# Side-chain swaps in a minibinder against a GreA/GreB C-terminal domain protein

The target was a protein from Candidatus Wildermuthbacteria that contains a transcription elongation factor GreA/GreB C-terminal domain; the sequence used may be one domain of it. The site was a largely hydrophobic surface formed by strands, loops and a short stretch of helix, with polar and charged residues alongside.

Target sequence: MEKVDNYTQNQSPVVDIGVKIEIEVNGEPQIWEIVGPGKSDILNGKISCTAPLIQCLLGRKRGEVVDSRIVGRSIKVTIRDILFSSGNMD

Starting design, a 76-residue helical minibinder: PSPEMLALIQLFVLTLFNRAIRLGAEEVLGEIRRKGREFYENSTPDTAKLMDRETARLQRKIEKIAAAKRAASGNQ

Here is the predicted structure of the unmutated complex.
């Protein structure tokens, strides 16, 4: 099926560049916008896909819980929703 | 600072930014001052300097958002 795989990627959203994720980080609600390498802007809620915080989330779906450890600290992320970012969003 | 420490600083800043958006600037500004002070009392000088810069930027951003909201409300 030559054309189906490209279209099906957009039918079931996963954590990837171009989405906003509504998450809980250790129980606290946050919204992060996933952007490309070198494009982090954390004071506008944008974090790069290359960040350690994001690397363990890539490809995950709504409802998934991801446990990770950074500098010996347990960071638990619950993915509540995944929203497509507009290409025209600032 | 190590890549892991940079990630923790980013997480701290991102968390407080999100909290300020959801709960308002007043809820967060006191926490920035208290937690920033605690953070770098136990840090290397380079890490403390970076943390100080990032918290100051965060504080200014939150204050700008609050001021814009007041201006928008006052123009009703």
């Amino acid at each position: 099926m030559e054309k189906v795989d490209n279209y099906t990627q957009n039918q079931s959203p996963v954590v990837d560049i171009g989405v906003k994720i509504e998450i809980e980080v250790n129980g606290e609600p946050q919204i992060w916008e996933i952007v490309g390498p070198g494009k982090s802007d954390i004071l506008n809620g944008k974090i790069s896909c290359t960040a350690p915080l994001i690397q363990c989330l890539l490809g995950r779906k709504r409802g998934e819980v991801v446990d990770s450890r950074i500098v010996g600290r347990s960071i638990k992320v619950t993915i509540r929703d995944i929203l497509f970012s507009s290409g025209n969003m600032d | 600072p190590s890549p892991e420490m940079l990630a923790l600083i980013q997480l701290f800043v991102l968390t407080l930014f999100n909290r300020a958006i959801r709960l308002g600037a007043e809820e967060v500004l006191g926490e920035i001052r208290r937690k920033g002070r605690e953070f770098y009392e136990n840090s290397t000088p380079d890490t403390a300097k970076l943390m100080d810069r990032e918290t100051a930027r965060l504080q200014r951003k939150i204050e700008k958002i609050a001021a814009a909201k007041r201006a928008a409300s006052g123009n009703q």

The structures and outcomes described here all came from computation, and none was checked by experiment.

At the start, binder helix 1 made most of the contacts. Its L11 and L14 lay against the hydrophobic patch around target W32, A7 and L8 reached target P52 and V71 respectively, and R19 paired with target E28. Binder helix 3 leaned on target L43. Each trial was built on the best design so far, called the reference, and compared with it.

## Trial 1: A7G and K61P

Swapping in A7G in helix 1 and K61P in helix 3 gave a much poorer predicted binder. Binder A7 had rested on target P52, while K61 had lain against target L43 and hydrogen-bonded to target N44. The variant could not be placed reliably on the target. Glycine loosens a helix and proline within one breaks its backbone hydrogen bonding, so either could have been responsible. Neither was kept.

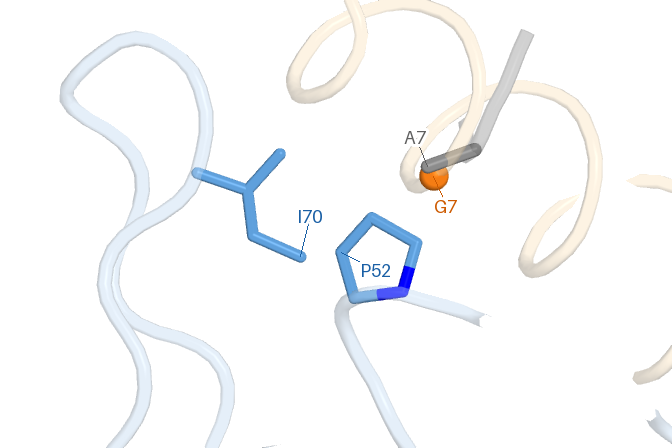
The A7G swap beside target P52 and I70, with the old side chain in gray, the new one in orange and target residues in blue. These views use one predicted model apiece and draw its polar contacts as dashes; the description keeps to bonds found in a majority of the models.

## Trial 2: L11V, L14A and K61F

With L11V, L14A and K61F, the modelled interaction got weaker, and the reference stood. Binder L11 had reached target V25, W32, L53 and I75, whereas valine reached only L53. Binder L14 had covered target W32, I42, G45 and I47, but alanine merely grazed W32. F61 found no lasting partner, and the binder shifted on the site. The shorter side chains probably underfilled the hydrophobic patch, although their effect could not be separated from that of K61F.

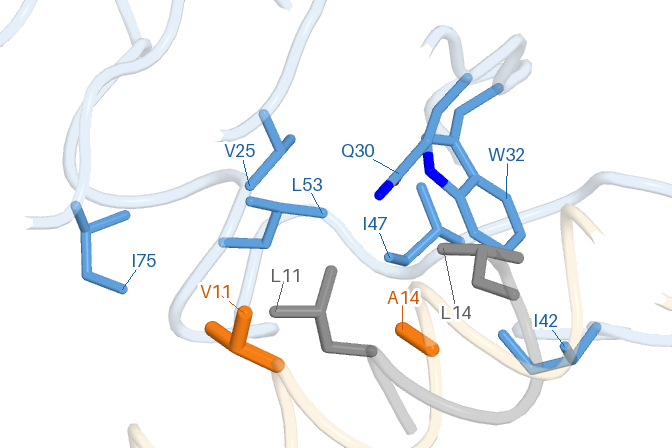
L11V and L14A with target V25, Q30, W32, I42, I47, L53 and I75.

## Trial 3: L14E, R57L and K61A

The variant carrying L14E, R57L and K61A was expected to be a far weaker binder and was dropped. No dependable bound arrangement emerged. Glutamate brought a charge to where leucine had met target W32, I42 and I47, and burying a carboxylate without a partner is costly. That was a likely cause, but the helix 3 swaps also replaced side chains that had leaned on target L43.

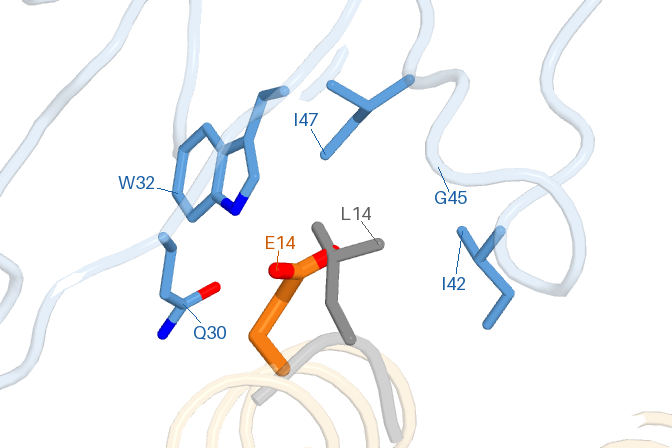
L14E, with the variant laid onto the earlier design's pose, near target Q30, W32, I42, G45 and I47.

## Trial 4: R22L

R22L alone, late in helix 1, made a much poorer predicted binder. Binder R22 had lain against target P29, and with leucine there the binding mode became uncertain. Leucine can also pack against proline, so that contact hardly explained so large a loss. Arginine's reach, or its charge near target E28, may have mattered. R22 stayed.

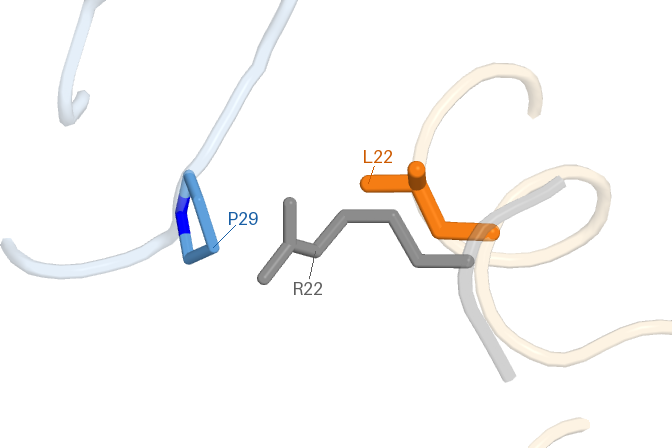
R22L beside target P29.

## Trial 5: N18Q and A48P

N18Q in helix 1 and A48P in helix 3 together made a better predicted binder, which became the reference. Binder Q18 did what asparagine had done, touching target Q30 and hydrogen-bonding to the backbone of target I31. Binder A48 had had no regular partner, but P48 sat against target R73 and hydrogen-bonded to it through its own backbone.

Elsewhere, binder E4 gained a hydrogen bond to the backbone of target V71, binder A7 reached target L53, and binder R33 met target L43. Packing lapsed between binder L8, F17 and R22 and target I70, N44 and P29, respectively. This trial alone could not divide the credit between the swaps.

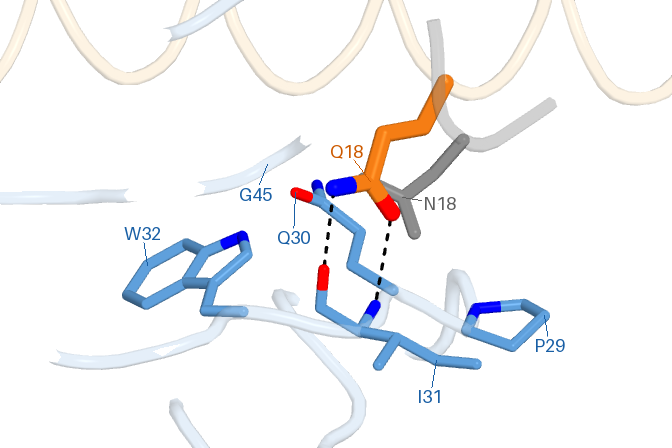
N18Q with target P29, Q30, I31, W32 and G45.

## Trial 6: E4L and P48E

When E4L and P48E were introduced, the modelled interaction got much weaker, so both were discarded. The binder no longer had a well-defined position on the target. Leucine's side chain could not replace the hydrogen bond from binder E4 to the target V71 backbone. Glutamate at 48 might seem a natural partner for target R73, where the proline had rested, but any such attraction did not rescue this pair.

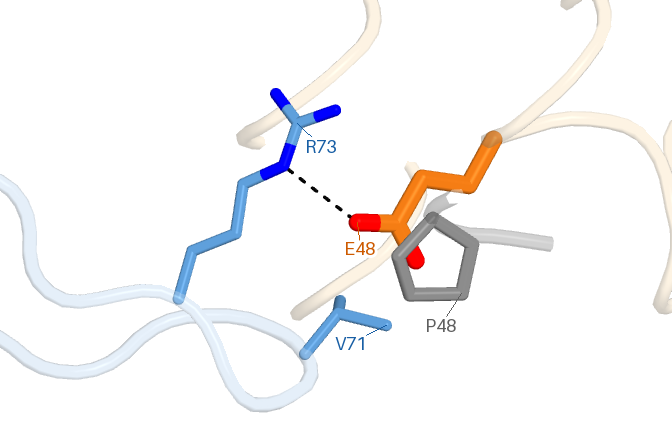
P48E near target V71 and R73.

## Trial 7: E4D

E4D, early in helix 1, left the modelled interaction about as strong as before and was not adopted. The shorter aspartate gave up the hydrogen bond to the target V71 backbone and touched target I70 instead. That bond therefore seemed dispensable, at least while the position stayed acidic.

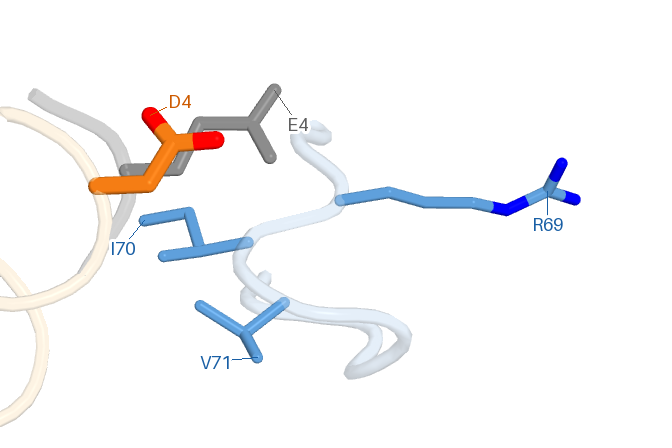
E4D with target R69, I70 and V71.

## Trial 8: L6Q, R22L and K49E

Combining L6Q, R22L and K49E produced a far poorer predicted binder, and none was carried forward. In the reference, binder L6 made no consistent target contact, K49 only brushed target R73, and R22 formed a salt bridge with target E28. The variant yielded no trustworthy complex. Leucine cannot make that bridge, and R22L had already been damaging alone, so it was the leading suspect.

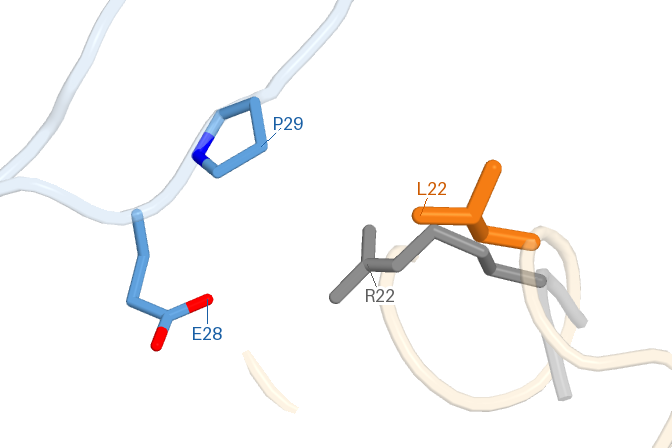
R22L with target E28 and P29.

## Trial 9: P48A

P48A restored the original alanine, and the result was expected to be a much weaker binder. Position 48 lost its packing and backbone hydrogen bond with target R73. The salt bridge from binder D52 to that arginine went too, as did the contacts of binder E4 and R33, although binder K61 met target L43.

Because Q18 was still present, this swap isolated the value of the proline, which stayed. The spread of the losses suggested that its rigid ring helped set how helix 3 and its neighbours faced the target.

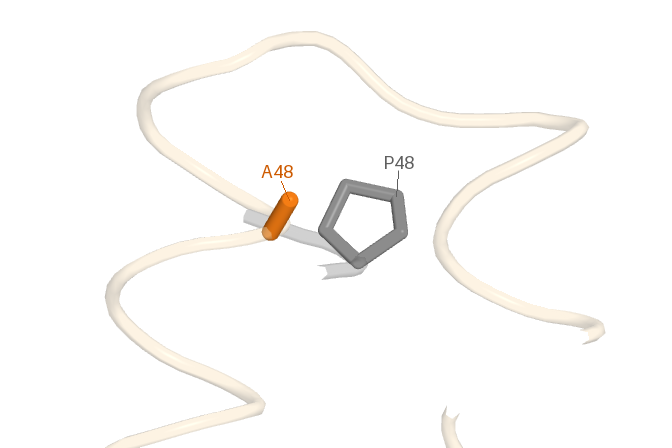
P48A, with the old binder laid onto the new pose and no target residue near enough to be drawn.

## Trial 10: P3I and P48F

The pair P3I and P48F made the modelled interaction much weaker and was set aside. Binder P3 had skimmed target P52, and P48 had engaged target R73; neither replacement held a contact. Binder E4 and R33 again lost their partners. Alanine, glutamate and phenylalanine at 48 had now all accompanied large losses, which pointed to proline's backbone geometry more than to side-chain size.

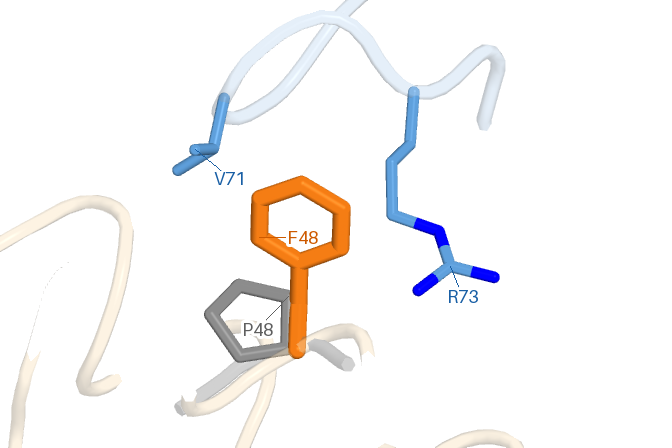
P48F near target V71 and R73.

## Trial 11: L14K

A single swap in the middle of helix 1, L14K, gave a much poorer predicted binder. Leucine had nestled against target W32, I42 and I47, and the lysine variant found no convincing fit. Taken with the earlier glutamate variant, this suggested that the patch tolerated neither sign of charge. L14 was retained.

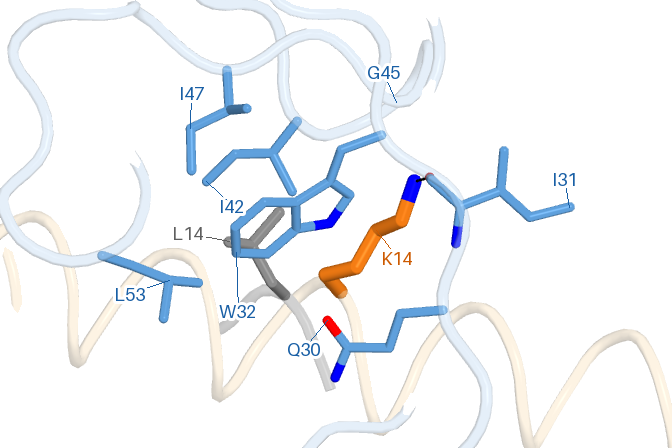
L14K among target Q30, I31, W32, I42, G45, I47 and L53.

## Trial 12: F17Y

With F17Y in helix 1, the modelled interaction got stronger, and this variant became the reference. Tyrosine lay on target L43 as phenylalanine had, while binder L8 regained target I70 and binder R22 regained target P29. No hydrogen bond from the new hydroxyl to the target appeared, so the local contacts did not explain the gain. A small adjustment in the seating of the helix was one possibility.

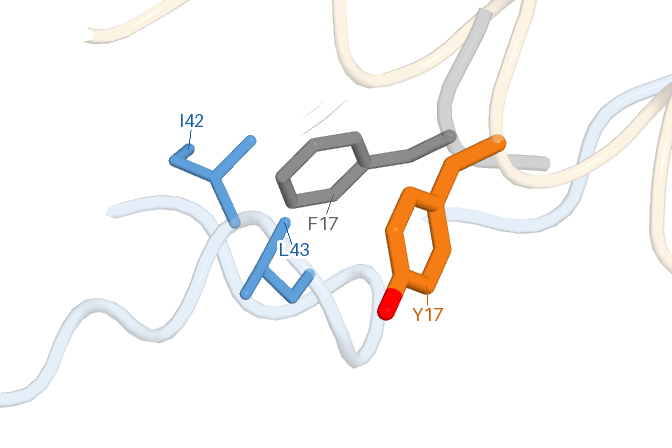
F17Y beside target I42 and L43.

## Trial 13: P3I, I21Q and R33A

P3I, I21Q and R33A yielded a better predicted binder, and all three passed into the reference. Binder I3 settled onto target P52, which proline had only skimmed. In helix 2, the small A33 still touched target L43, as arginine had. Binder position 21 had no persistent target contact before or after.

Binder T15 added packing against target E28, and P48 rested on target R73 without its backbone hydrogen bond. Closer nonpolar contact at position 3 was a plausible contributor, but none of these swaps was tested alone.

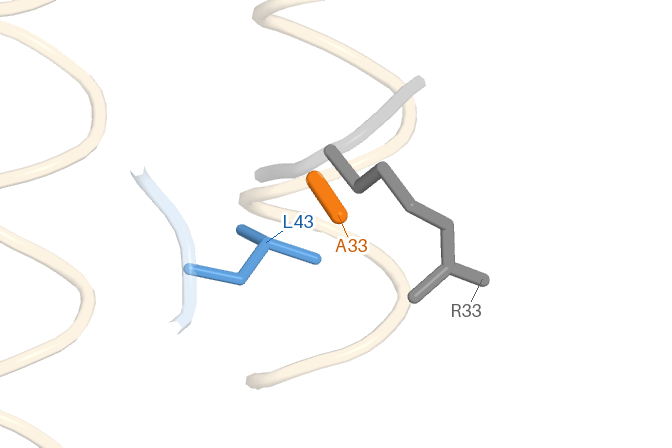
R33A beside target L43.

## Trial 14: K49R

The helix 3 swap K49R gave neither a better nor a poorer predicted binder, so lysine stayed. Binder K49 had made only glancing contact with target R73, and arginine held none. Binder P48 also lost its packing on target R73 at no evident cost, which fitted the idea that the proline mattered mainly through backbone shape.

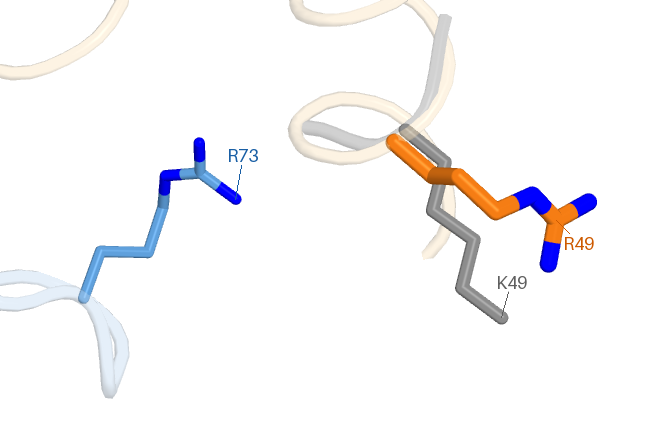
K49R near target R73.

## Trial 15: R22K

After R22K, the design was expected to be a weaker binder, and arginine was kept. Binder R22 had formed a salt bridge with target E28, rested on target P29 and hydrogen-bonded to that proline's backbone. Lysine maintained none of these. Positive charge alone was apparently insufficient; arginine's longer side chain and broad guanidinium group probably let it engage both target residues at once.

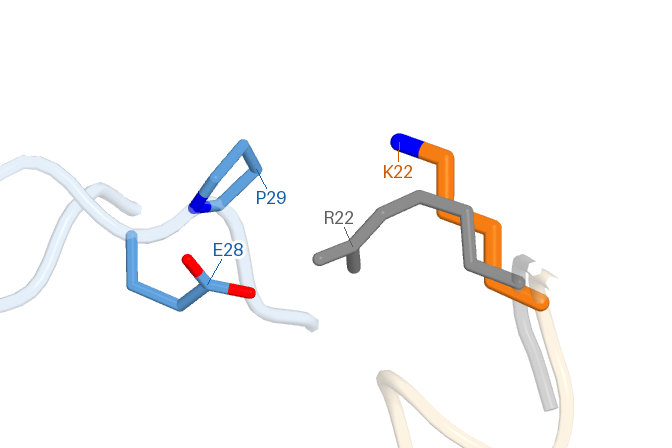
R22K with target E28 and P29.

## Trial 16: L14V and R19D

Together, L14V and R19D made a far poorer predicted binder, leaving the reference unchanged. Binder L14 had covered target W32, I42 and I47, and R19 had paired with target E28; the variant's placement was too uncertain to read. Valine is shorter than leucine and less suited to a helix, while aspartate would face a like charge. Either change, or both, could have caused the loss.

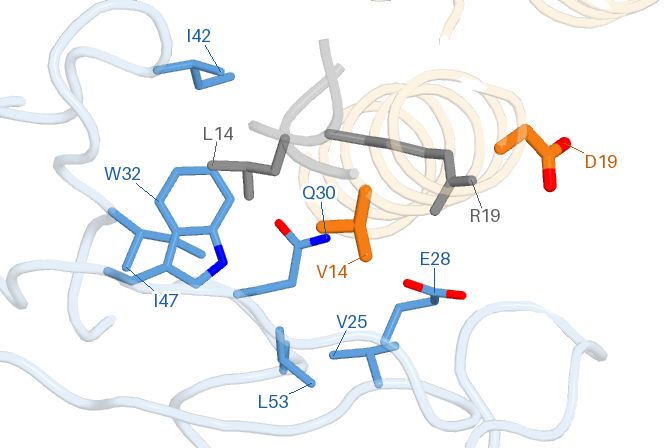
L14V and R19D with target V25, E28, Q30, W32, I42, I47 and L53.

## Trial 17: E4D

E4D, now made on the updated reference, left the modelled interaction essentially unchanged and was not kept. Aspartate again traded the hydrogen bond to the target V71 backbone for contact with target I70, and binder P48 slipped off target R73. Either acid seemed acceptable here in both backgrounds.

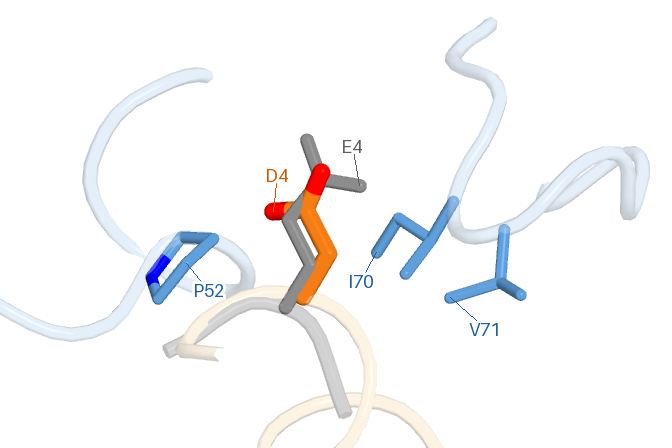
E4D with target P52, I70 and V71.

## Trial 18: L8A, Y17M and A33F

With L8A, Y17M and A33F, the modelled interaction got much weaker, and the reference stood. Binder A8 kept target V71 but lost the leucine's contact with target R73. Binder M17 spread beyond target L43 to W32 and I42, and F33 stayed on target L43. Meanwhile binder Q10 and V13 lost target I42, while E4 and M5 gained packing around target V71. The new contacts evidently did not compensate, though the loss could not be assigned to any one swap.

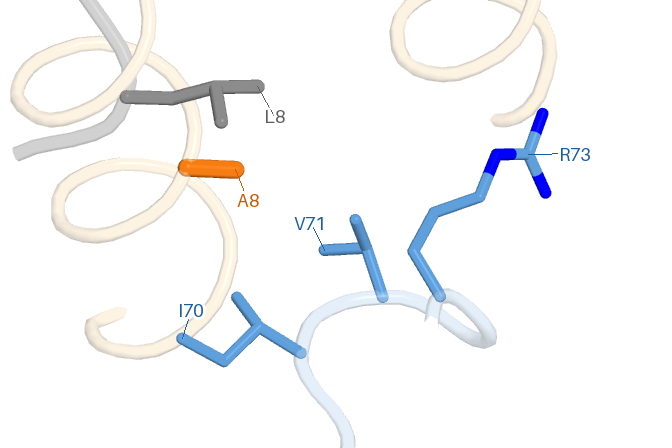
L8A with target I70, V71 and R73.

## The resulting design

The best design came from trial 13 and was a far better predicted binder than the start, with a confidently modelled interface. It carried P3I, F17Y, N18Q, I21Q, R33A and A48P.

Final sequence: PSIEMLALIQLFVLTLYQRAQRLGAEEVLGEIARKGREFYENSTPDTPKLMDRETARLQRKIEKIAAAKRAASGNQ

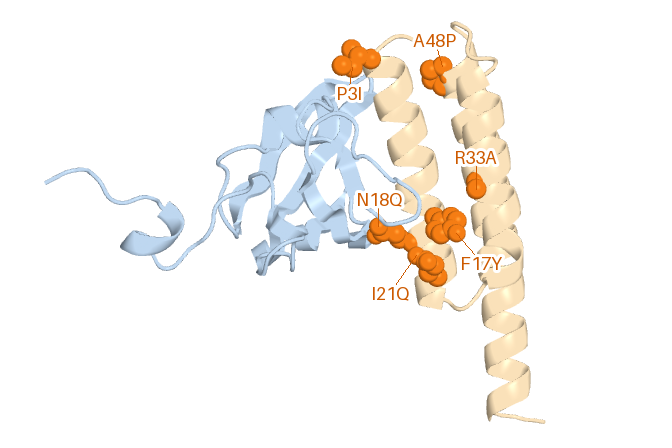
The whole final complex, with the target in pale blue, the binder in pale orange and side chains that differ from the start as orange spheres.

## What the predictions favored

The predictions favored a helix presenting full-sized nonpolar side chains to the target: binder L11 and L14 on the patch around target W32, and binder L8 against target V71 and R73. Binder I3 and A7 covered target P52, binder Q10 and V13 covered target I42, and tyrosine was preferred to phenylalanine at 17, over target L43.

Along target E28 to I31, the favored side chains were polar. Binder T15 and Q18 supplied hydrogen bonds, and R19 and R22 paired with target E28, with arginine specifically preferred at 22. In helix 3, proline was strongly favored at 48, probably for its shape, with binder D52 bridging to target R73. Binder position 4 accepted either acid, and 49 either lysine or arginine.

The clearest things to avoid in the binder were a charge at 14 and the replacement of R22 or P48. On the less direct evidence of combined swaps, the predictions also disfavored shortening the interface leucines, reversing the charge at 19, and putting helix-breaking residues at 7 or 61.